# Fitting a minibinder to an acidic helix with a greasy patch

How do you grip a surface that mixes oil and charge? This site presents a phenylalanine and several prolines among acidic side chains, so a binder has to cover nonpolar atoms without stranding carboxylates away from water. The target is a response regulator receiver domain-containing protein from Methylocapsa palsarum.

Target sequence: MSELREPTERQPEHSPVVLIVDDEPFIRATAEDCLGEAGFDVITATNADNALSVLDARSDVRVVFTDVQMPGTMDGLGLAQKIHERWPRIGVVVTSGRKRPTEASLCDDPFLEKPYSPSTLVREIRESVLRHGKRI

Starting binder, 74 residues: MPYGVSKEKYEEYEKIFREVYAEYKEKYGLKISNKDQAEIAMLIAAEPFSKEEAEEFFKRVLAKLLAEQKAAEQ

Predicted starting complex, target first:
């Protein structure tokens, strides 16, 4: 299975939409570039409230990629829980500079410990799209 | 080194990043922390990118950061 570049494999008929949620501009820009180059449509948000506003306004987001530690009304674990409650078809992938928490809140969501490589990010997002597949 | 990255490859890509960033800093006033500069060089050094591919990646990321900065200044 190809990892970094897959121009000849089955491509989605429509570019899947991924929402990146991270308060660090550099992380957002890096993730946006990696996923955009891999064929995803990318939207960004700087905190959980901003992300929820995006999800309320759009019906086409397939996967949310969120940092755990963000300022605001809730952290990324709280955001993931809210997404699962309100938009259960949306995949969530979580990232943190810490090891996976021992608490059960992340049991089913893929977890990327920082630092992660661009190729690992792309692979995890593709797998999440497949798991939460064909909405239309 | 994480991901098998050699010190030499990391230093080479860090130098490439600094050269590209210098233009954005001088022309546009884009400010990036030393931590972020080190992190992007390390991330790319862990990939099988050519020097040209790494340079293009750095330019795209810097352009995105600049666009965000300009939008925030509105």
């Amino acid at each position: 299975m190809s990892e970094l570049r897959e121009p000849t494999e089955r491509q989605p008929e429509h570019s899947p939409v991924v929402l990146i949620v991270d308060d660090e501009p550099f992380i957002r820009a890096t993730a946006e570039d990696c996923l955009g180059e891999a064929g995803f449509d990318v939207i960004t948000a700087t905190n959980a409230d901003n992300a929820l506003s995006v999800l309320d306004a759009r019906s086409d987001v397939r996967v949310v990629f969120t940092d755990v530690q963000m300022p605001g009304t809730m952290d990324g674990l709280g955001l993931a829980q809210k997404i699962h409650e309100r938009w259960p078809r949306i995949g969530v992938v979580v990232t943190s500079g810490r090891k996976r928490p021992t608490e059960a809140s992340l049991c089913d969501d893929p977890f990327l410990e920082k630092p992660y490589s661009p190729s690992t990010l792309v692979r995890e997002i593709r797998e999440s799209v497949l798991r939460h597949g064909k909405r239309i | 080194m994480p991901y098998g990255v050699s010190k030499e490859k990391y230093e080479e890509y860090e130098k490439i990043f600094r050269e590209v960033y210098a233009e954005y800093k001088e022309k546009y006033g884009l400010k990036i922390s030393n931590k972020d500069q080190a992190e992007i060089a390390m991330l790319i050094a862990a990939e099988p990118f050519s020097k040209e591919e790494a340079e293009e990646f750095f330019k795209r990321v810097l352009a995105k950061l600049l666009a965000e900065q300009k939008a925030a200044e509105q």

All structures and effects here are computed from models of the interface, not measured.

## Round 1

Q: Binder Arg60, in helix 3, forms salt bridges with target Asp33 and Glu37. What does R60V do?

A: Predicted affinity is far lower, and the binder cannot be placed reliably. Valine is short and uncharged, so it presumably forfeits both bridges. Arg60 stays.

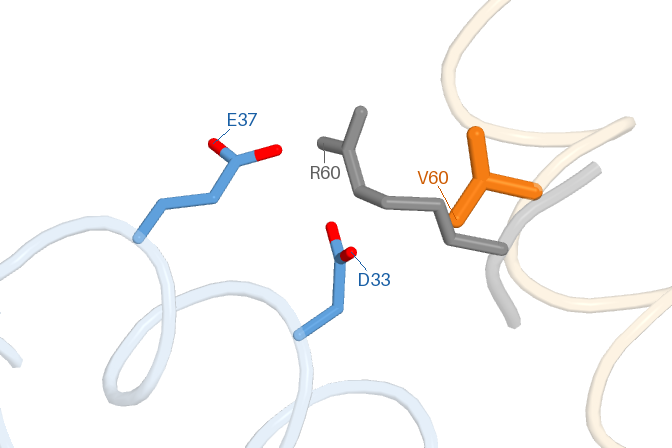
R60V beside target Asp33 and Glu37, with the old side chain gray, the new one orange and target residues blue. Here and below, any dashes link polar atoms that lie close in one sampled model; only those that persist from model to model count as bonds in the text.

## Round 2

Q: Binder Phe57, also in helix 3, rests against target Asp33 and Cys34. How does F57L fare?

A: It is inferior by the score and is dropped. The pose is uncertain, but leucine may fill this space less fully than the ring.

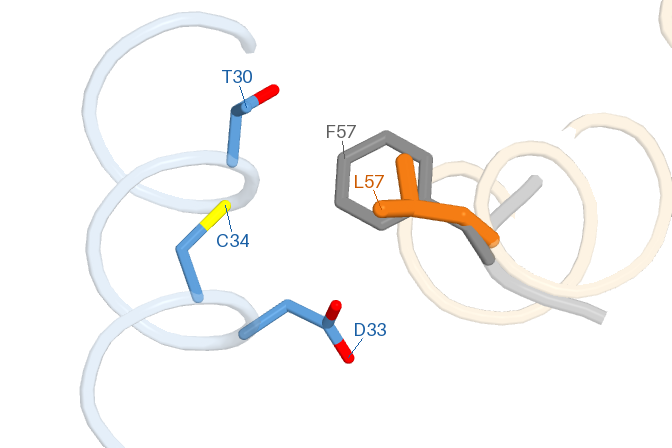
F57L with target Thr30, Asp33 and Cys34.

## Round 3

Q: Binder loop residue Ile32 touches target Phe26. What comes of I32L?

A: Predicted affinity is about the same. Leucine loses steady contact, while binder Glu39 and Val61 pick up packing that may compensate. The starting design remains the current lead.

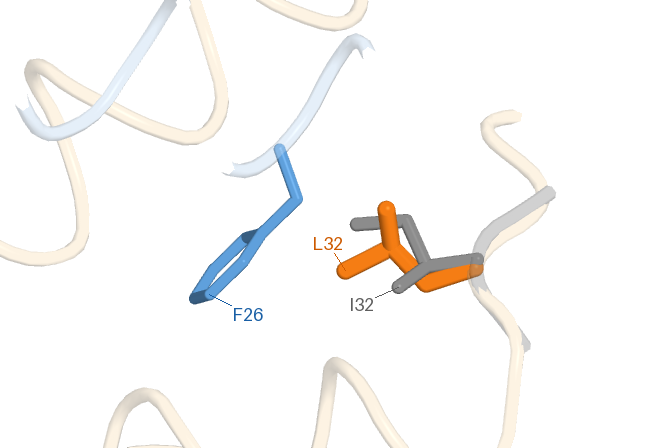
I32L near target Phe26.

## Round 4

Q: Glu47, in a binder loop, hydrogen-bonds to target Ser117 and Ser119 and touches Pro118. What about E47Y?

A: The predicted effect is negative, with no dependable pose. A bulky phenol probably cannot reproduce the carboxylate's hydrogen bonds, and Glu47 stays.

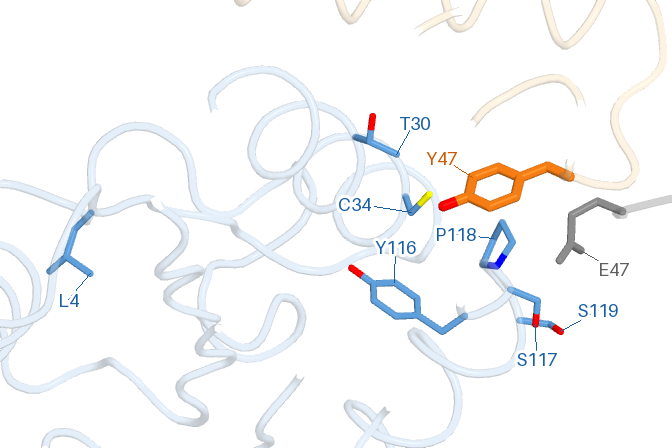
E47Y with target residues including Ser117, Pro118 and Ser119.

## Round 5

Q: Binder Glu39, in helix 2, has no steady target contact. What does the charge reversal E39R bring?

A: It is predicted to boost binding and becomes the current lead. Arg39 forms a salt bridge with target Glu24 and lies against Phe26, plausibly satisfying both the acid and the ring. Other contacts shift: binder Val61 meets target Thr30 and Asp33, while binder Tyr3 loses a hydrogen bond to the backbone of target Pro115.

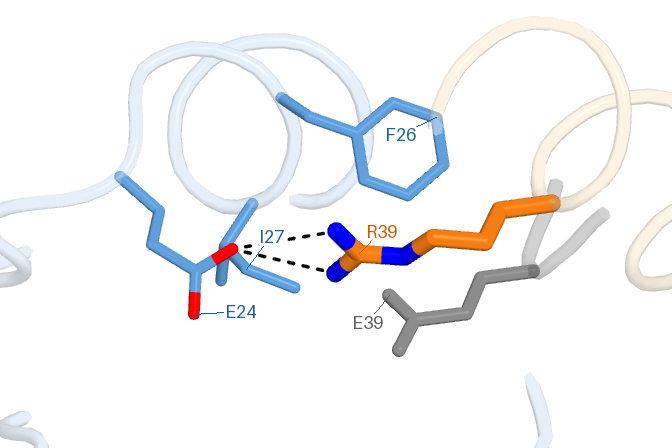
E39R with target Glu24, Phe26 and Ile27.

## Round 6

Q: Binder Ile44, in helix 2, also lacks a steady target partner. What follows from I44A?

A: The modelled interaction gets stronger, and the mutation is kept. Ala44 makes no steady contact either, but binder Leu43 now reaches target Phe26, and binder Glu47 hydrogen-bonds to the backbone of target Ser119. Removing bulk may let these neighbours settle.

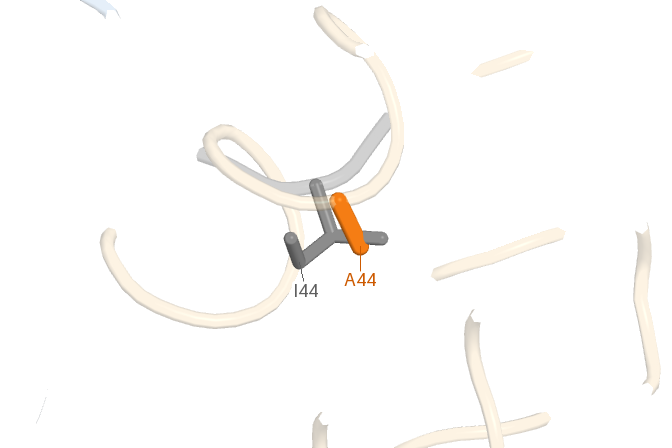
I44A, with no target residue close enough to draw.

## Round 7

Q: In the current lead, Phe57 leans on target Asp33. How does F57V compare?

A: It is far inferior by the score and is discarded. No reliable pose emerges, though valine's small size and modest helix propensity could both contribute.

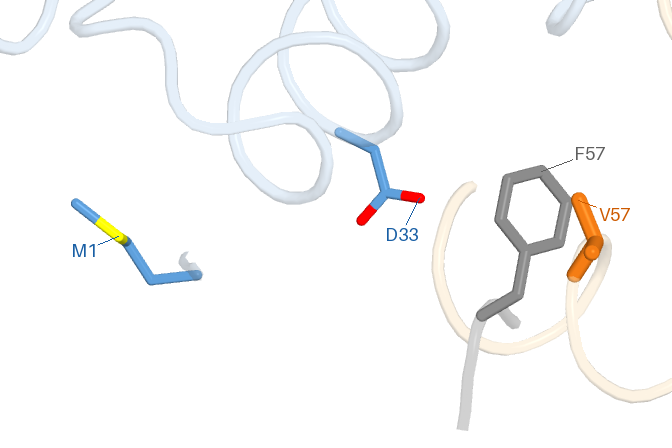
F57V with target Met1 and Asp33.

## Round 8

Q: Binder Glu47 now hydrogen-bonds to both the side chain and backbone of target Ser119. What happens with E47V?

A: Predicted affinity is much lower, so Glu47 stays. Valine still touches target Pro118, but its side chain cannot accept hydrogen bonds, the likely source of the loss.

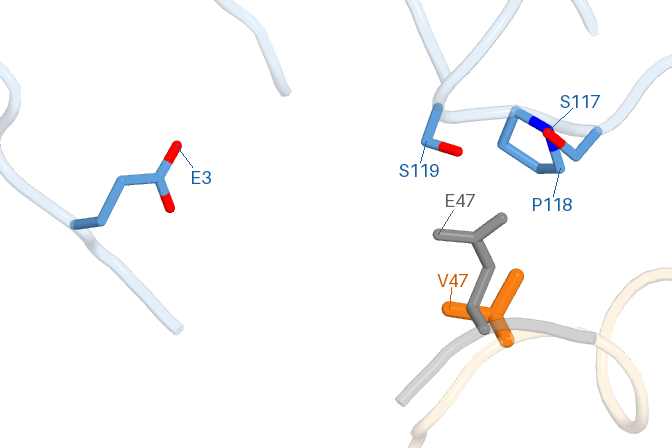
E47V with target Glu3, Ser117, Pro118 and Ser119.

## Round 9

Q: Binder Arg60 still pairs with target Asp33 and Glu37. What is the effect of R60W?

A: It is predicted to diminish binding sharply and is set aside. The binder's placement is uncertain, but bulk appears to be no substitute for arginine's charged tip.

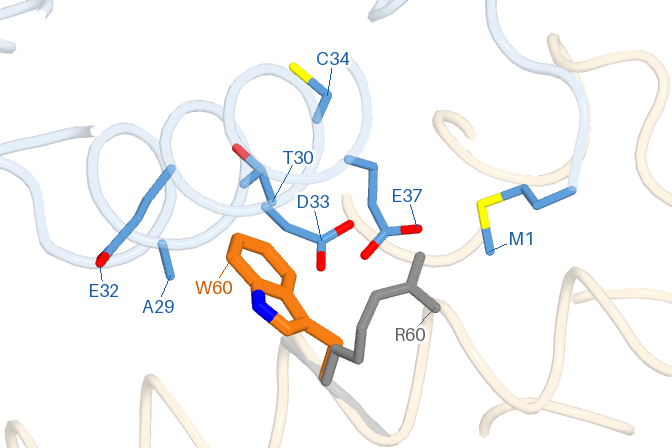
R60W laid onto the earlier design's pose, with target residues including Asp33 and Glu37.

## Round 10

Q: Binder Ile40, in helix 2, sits against target Phe26. Where does I40L take the design?

A: The predicted effect is positive, and Leu40 joins the current lead. It touches the same ring, so the contacts do not explain the gain. Leucine may fit more snugly or suit the helix better.

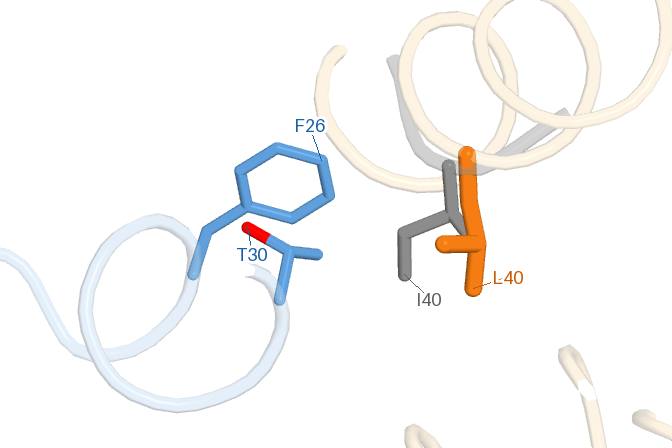
I40L with target Phe26 and Thr30.

## Round 11

Q: Binder Phe57 still contacts target Asp33. What does F57L do in this newer background?

A: The modelled interaction gets weaker, and Phe57 is retained. Leucine only grazes Asp33, and binder Leu43 loses target Phe26. The larger ring may help hold the binder in position.

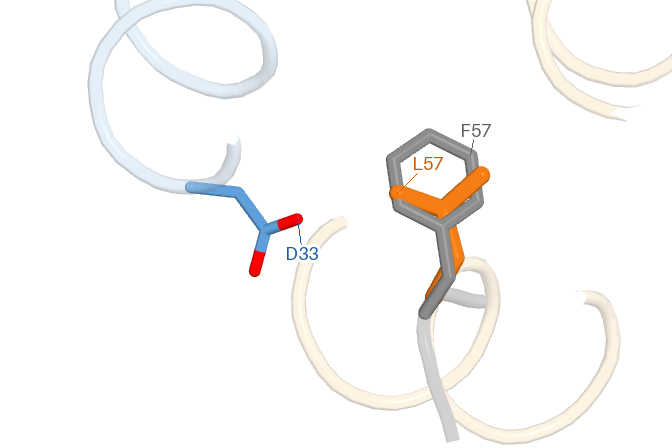
F57L beside target Asp33.

## Round 12

Q: Binder Glu73, near the end of helix 3, makes no steady target contact. Does E73K matter?

A: The predicted effect is neutral, and the mutation is not kept. Lysine finds no partner either, suggesting that positive charge needs the right location to help.

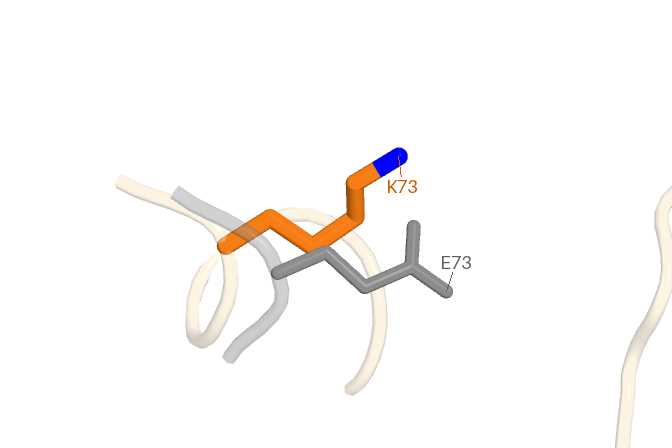
E73K, with no target residue near enough to show.

## Round 13

Q: Binder Glu47 touches target Pro118 and hydrogen-bonds to Ser119. How does E47L turn out?

A: The predicted effect is strongly negative, so Glu47 remains. Leucine keeps the proline contact but loses the hydrogen bonds, and binder Leu43 leaves target Phe26. As with valine, packing alone seems insufficient.

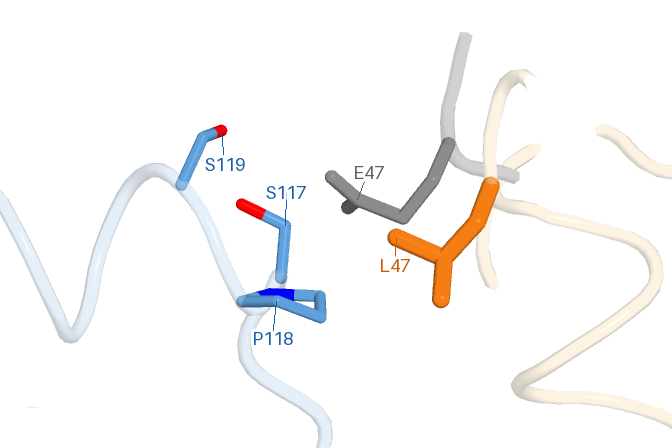
E47L with target Ser117, Pro118 and Ser119.

## Round 14

Q: Binder Tyr10, in helix 1, has no lasting contact with the target. What about Y10F?

A: The two designs are about level by the score, and Tyr10 stays. Phenylalanine makes no steady contact either, so the hydroxyl appears unimportant to the interface.

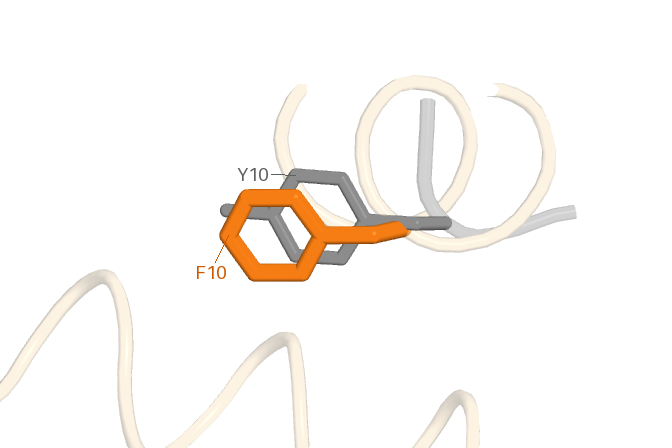
Y10F, with no target residue in drawing range.

## Round 15

Q: Binder Phe57 meets target Asp33 from within helix 3. What results from F57P?

A: The modelled interaction gets much weaker, and the mutation is dropped. Proline scarcely reaches Asp33, and binder Lys64 loses its salt bridge to that residue. Lacking a backbone NH, proline probably distorts the helix as well as removing the ring's bulk.

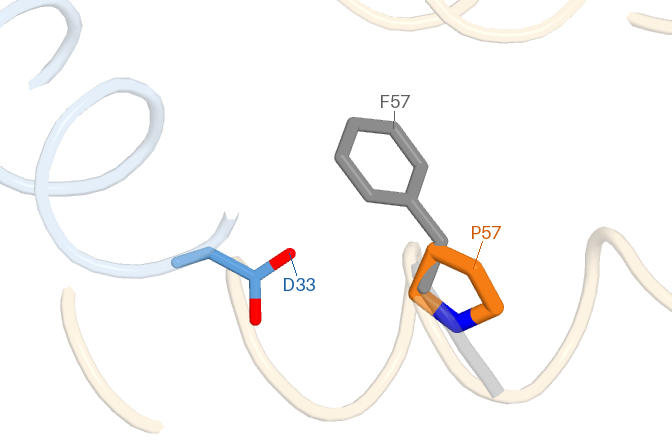
F57P next to target Asp33.

## Round 16

Q: Binder Glu68, in helix 3, forms a salt bridge with target Arg28. What does shortening it with E68D do?

A: Predicted affinity hardly moves, and the current lead stands. Aspartate keeps the bridge, so either length seems adequate. Binder Phe57 loses its contact with target Asp33 at no evident cost.

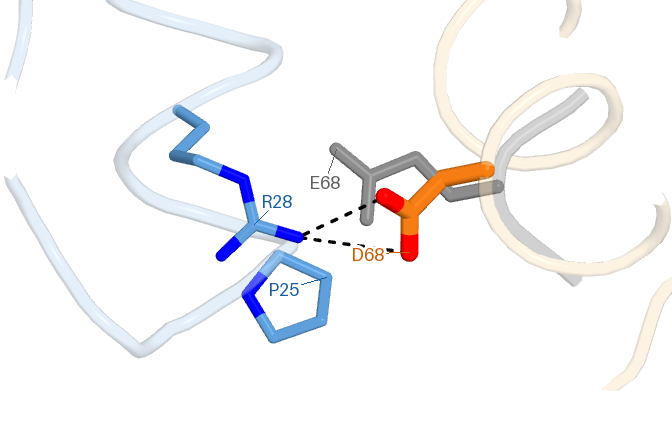
E68D with target Pro25 and Arg28.

## Round 17

Q: Binder Arg60 lies along target Asp33 and Glu37, bridging to both. How does R60K perform?

A: It is far inferior by the score, so Arg60 stays. Lysine keeps both salt bridges but no longer nestles against Glu37, and binder Lys64 loses its bridge to Asp33. Arginine's reach and broad guanidinium group probably matter alongside its charge.

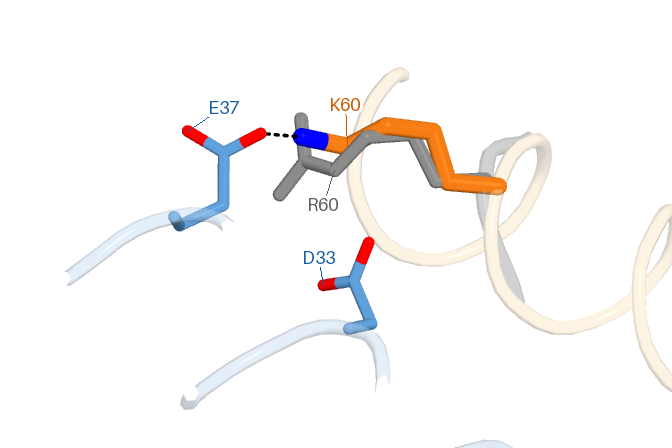
R60K with target Asp33 and Glu37.

## Round 18

Q: Binder Arg39 pairs with target Glu24 and touches Phe26. What does R39A change?

A: It is predicted to diminish binding and is not adopted. Alanine still touches Phe26, but the salt bridge is gone, and binder Leu43 loses the ring while Leu65 gains it. This supports the idea that the bridge contributed in round 5.

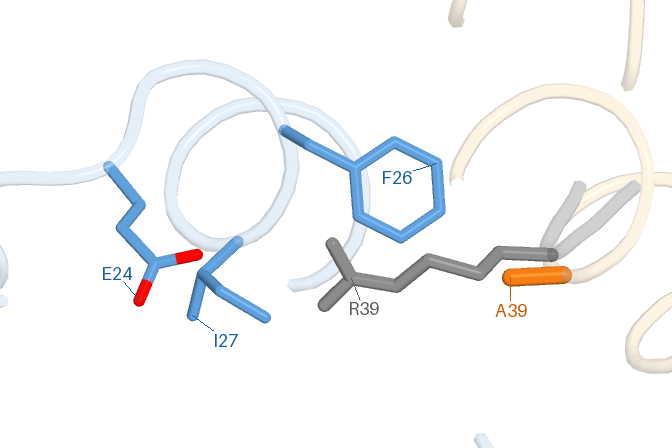
R39A with target Glu24, Phe26 and Ile27.

## Round 19

Q: Binder Leu65, in helix 3, tucks against target Pro25 and Ala29. What happens with L65Y?

A: Predicted affinity is far lower, and Leu65 is retained. Tyrosine trades Ala29 for target Phe26, which binder Ile32 and Val61 now also touch. Binder Arg39 and Leu43 lose that ring, and the bridge to target Glu24 breaks. The larger side chain may push helix 2 out of place.

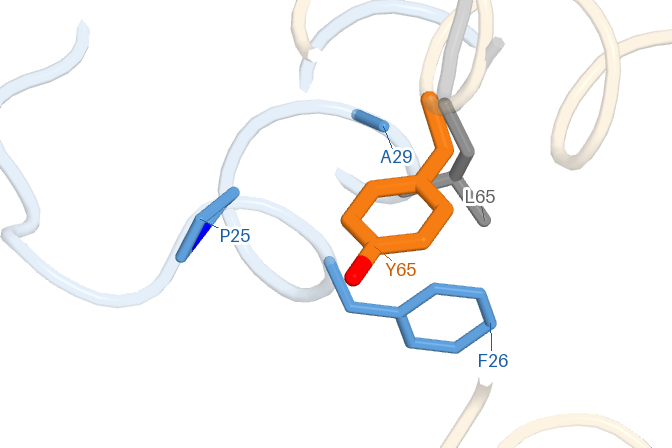
L65Y with target Pro25, Phe26 and Ala29.

## The resulting design

The best design is E39R/I40L/I44A. It is far superior to the start by the score, and its interface is predicted with confidence.

Final sequence: MPYGVSKEKYEEYEKIFREVYAEYKEKYGLKISNKDQARLAMLAAAEPFSKEEAEEFFKRVLAKLLAEQKAAEQ

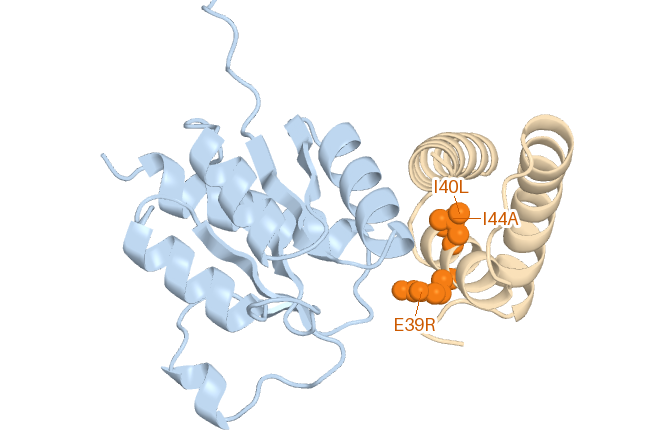
The final complex, with the target pale blue, the binder pale orange and the side chains changed by E39R/I40L/I44A as orange spheres.

## What this target wants

The predictions favor positive side chains placed directly opposite the target's acids: binder Arg39 at Glu24, and binder Arg60 at Asp33 and Glu37, with Lys64 alongside. They also favor a carboxylate at binder position 47 to hydrogen-bond with target Ser119. Either acid at position 68 can pair with target Arg28.

For packing, the preferred model surrounds target Phe26 with binder Arg39, Leu40 and Leu43, and sets binder Leu65 against target Pro25 and Ala29. Phenylalanine is the best residue tried at binder position 57, and a small alanine at 44 seems to help indirectly.

The predictions argue against nonpolar or aromatic replacements at 47, smaller residues or proline at 57, tyrosine at 65, and every replacement tried for Arg60, even lysine.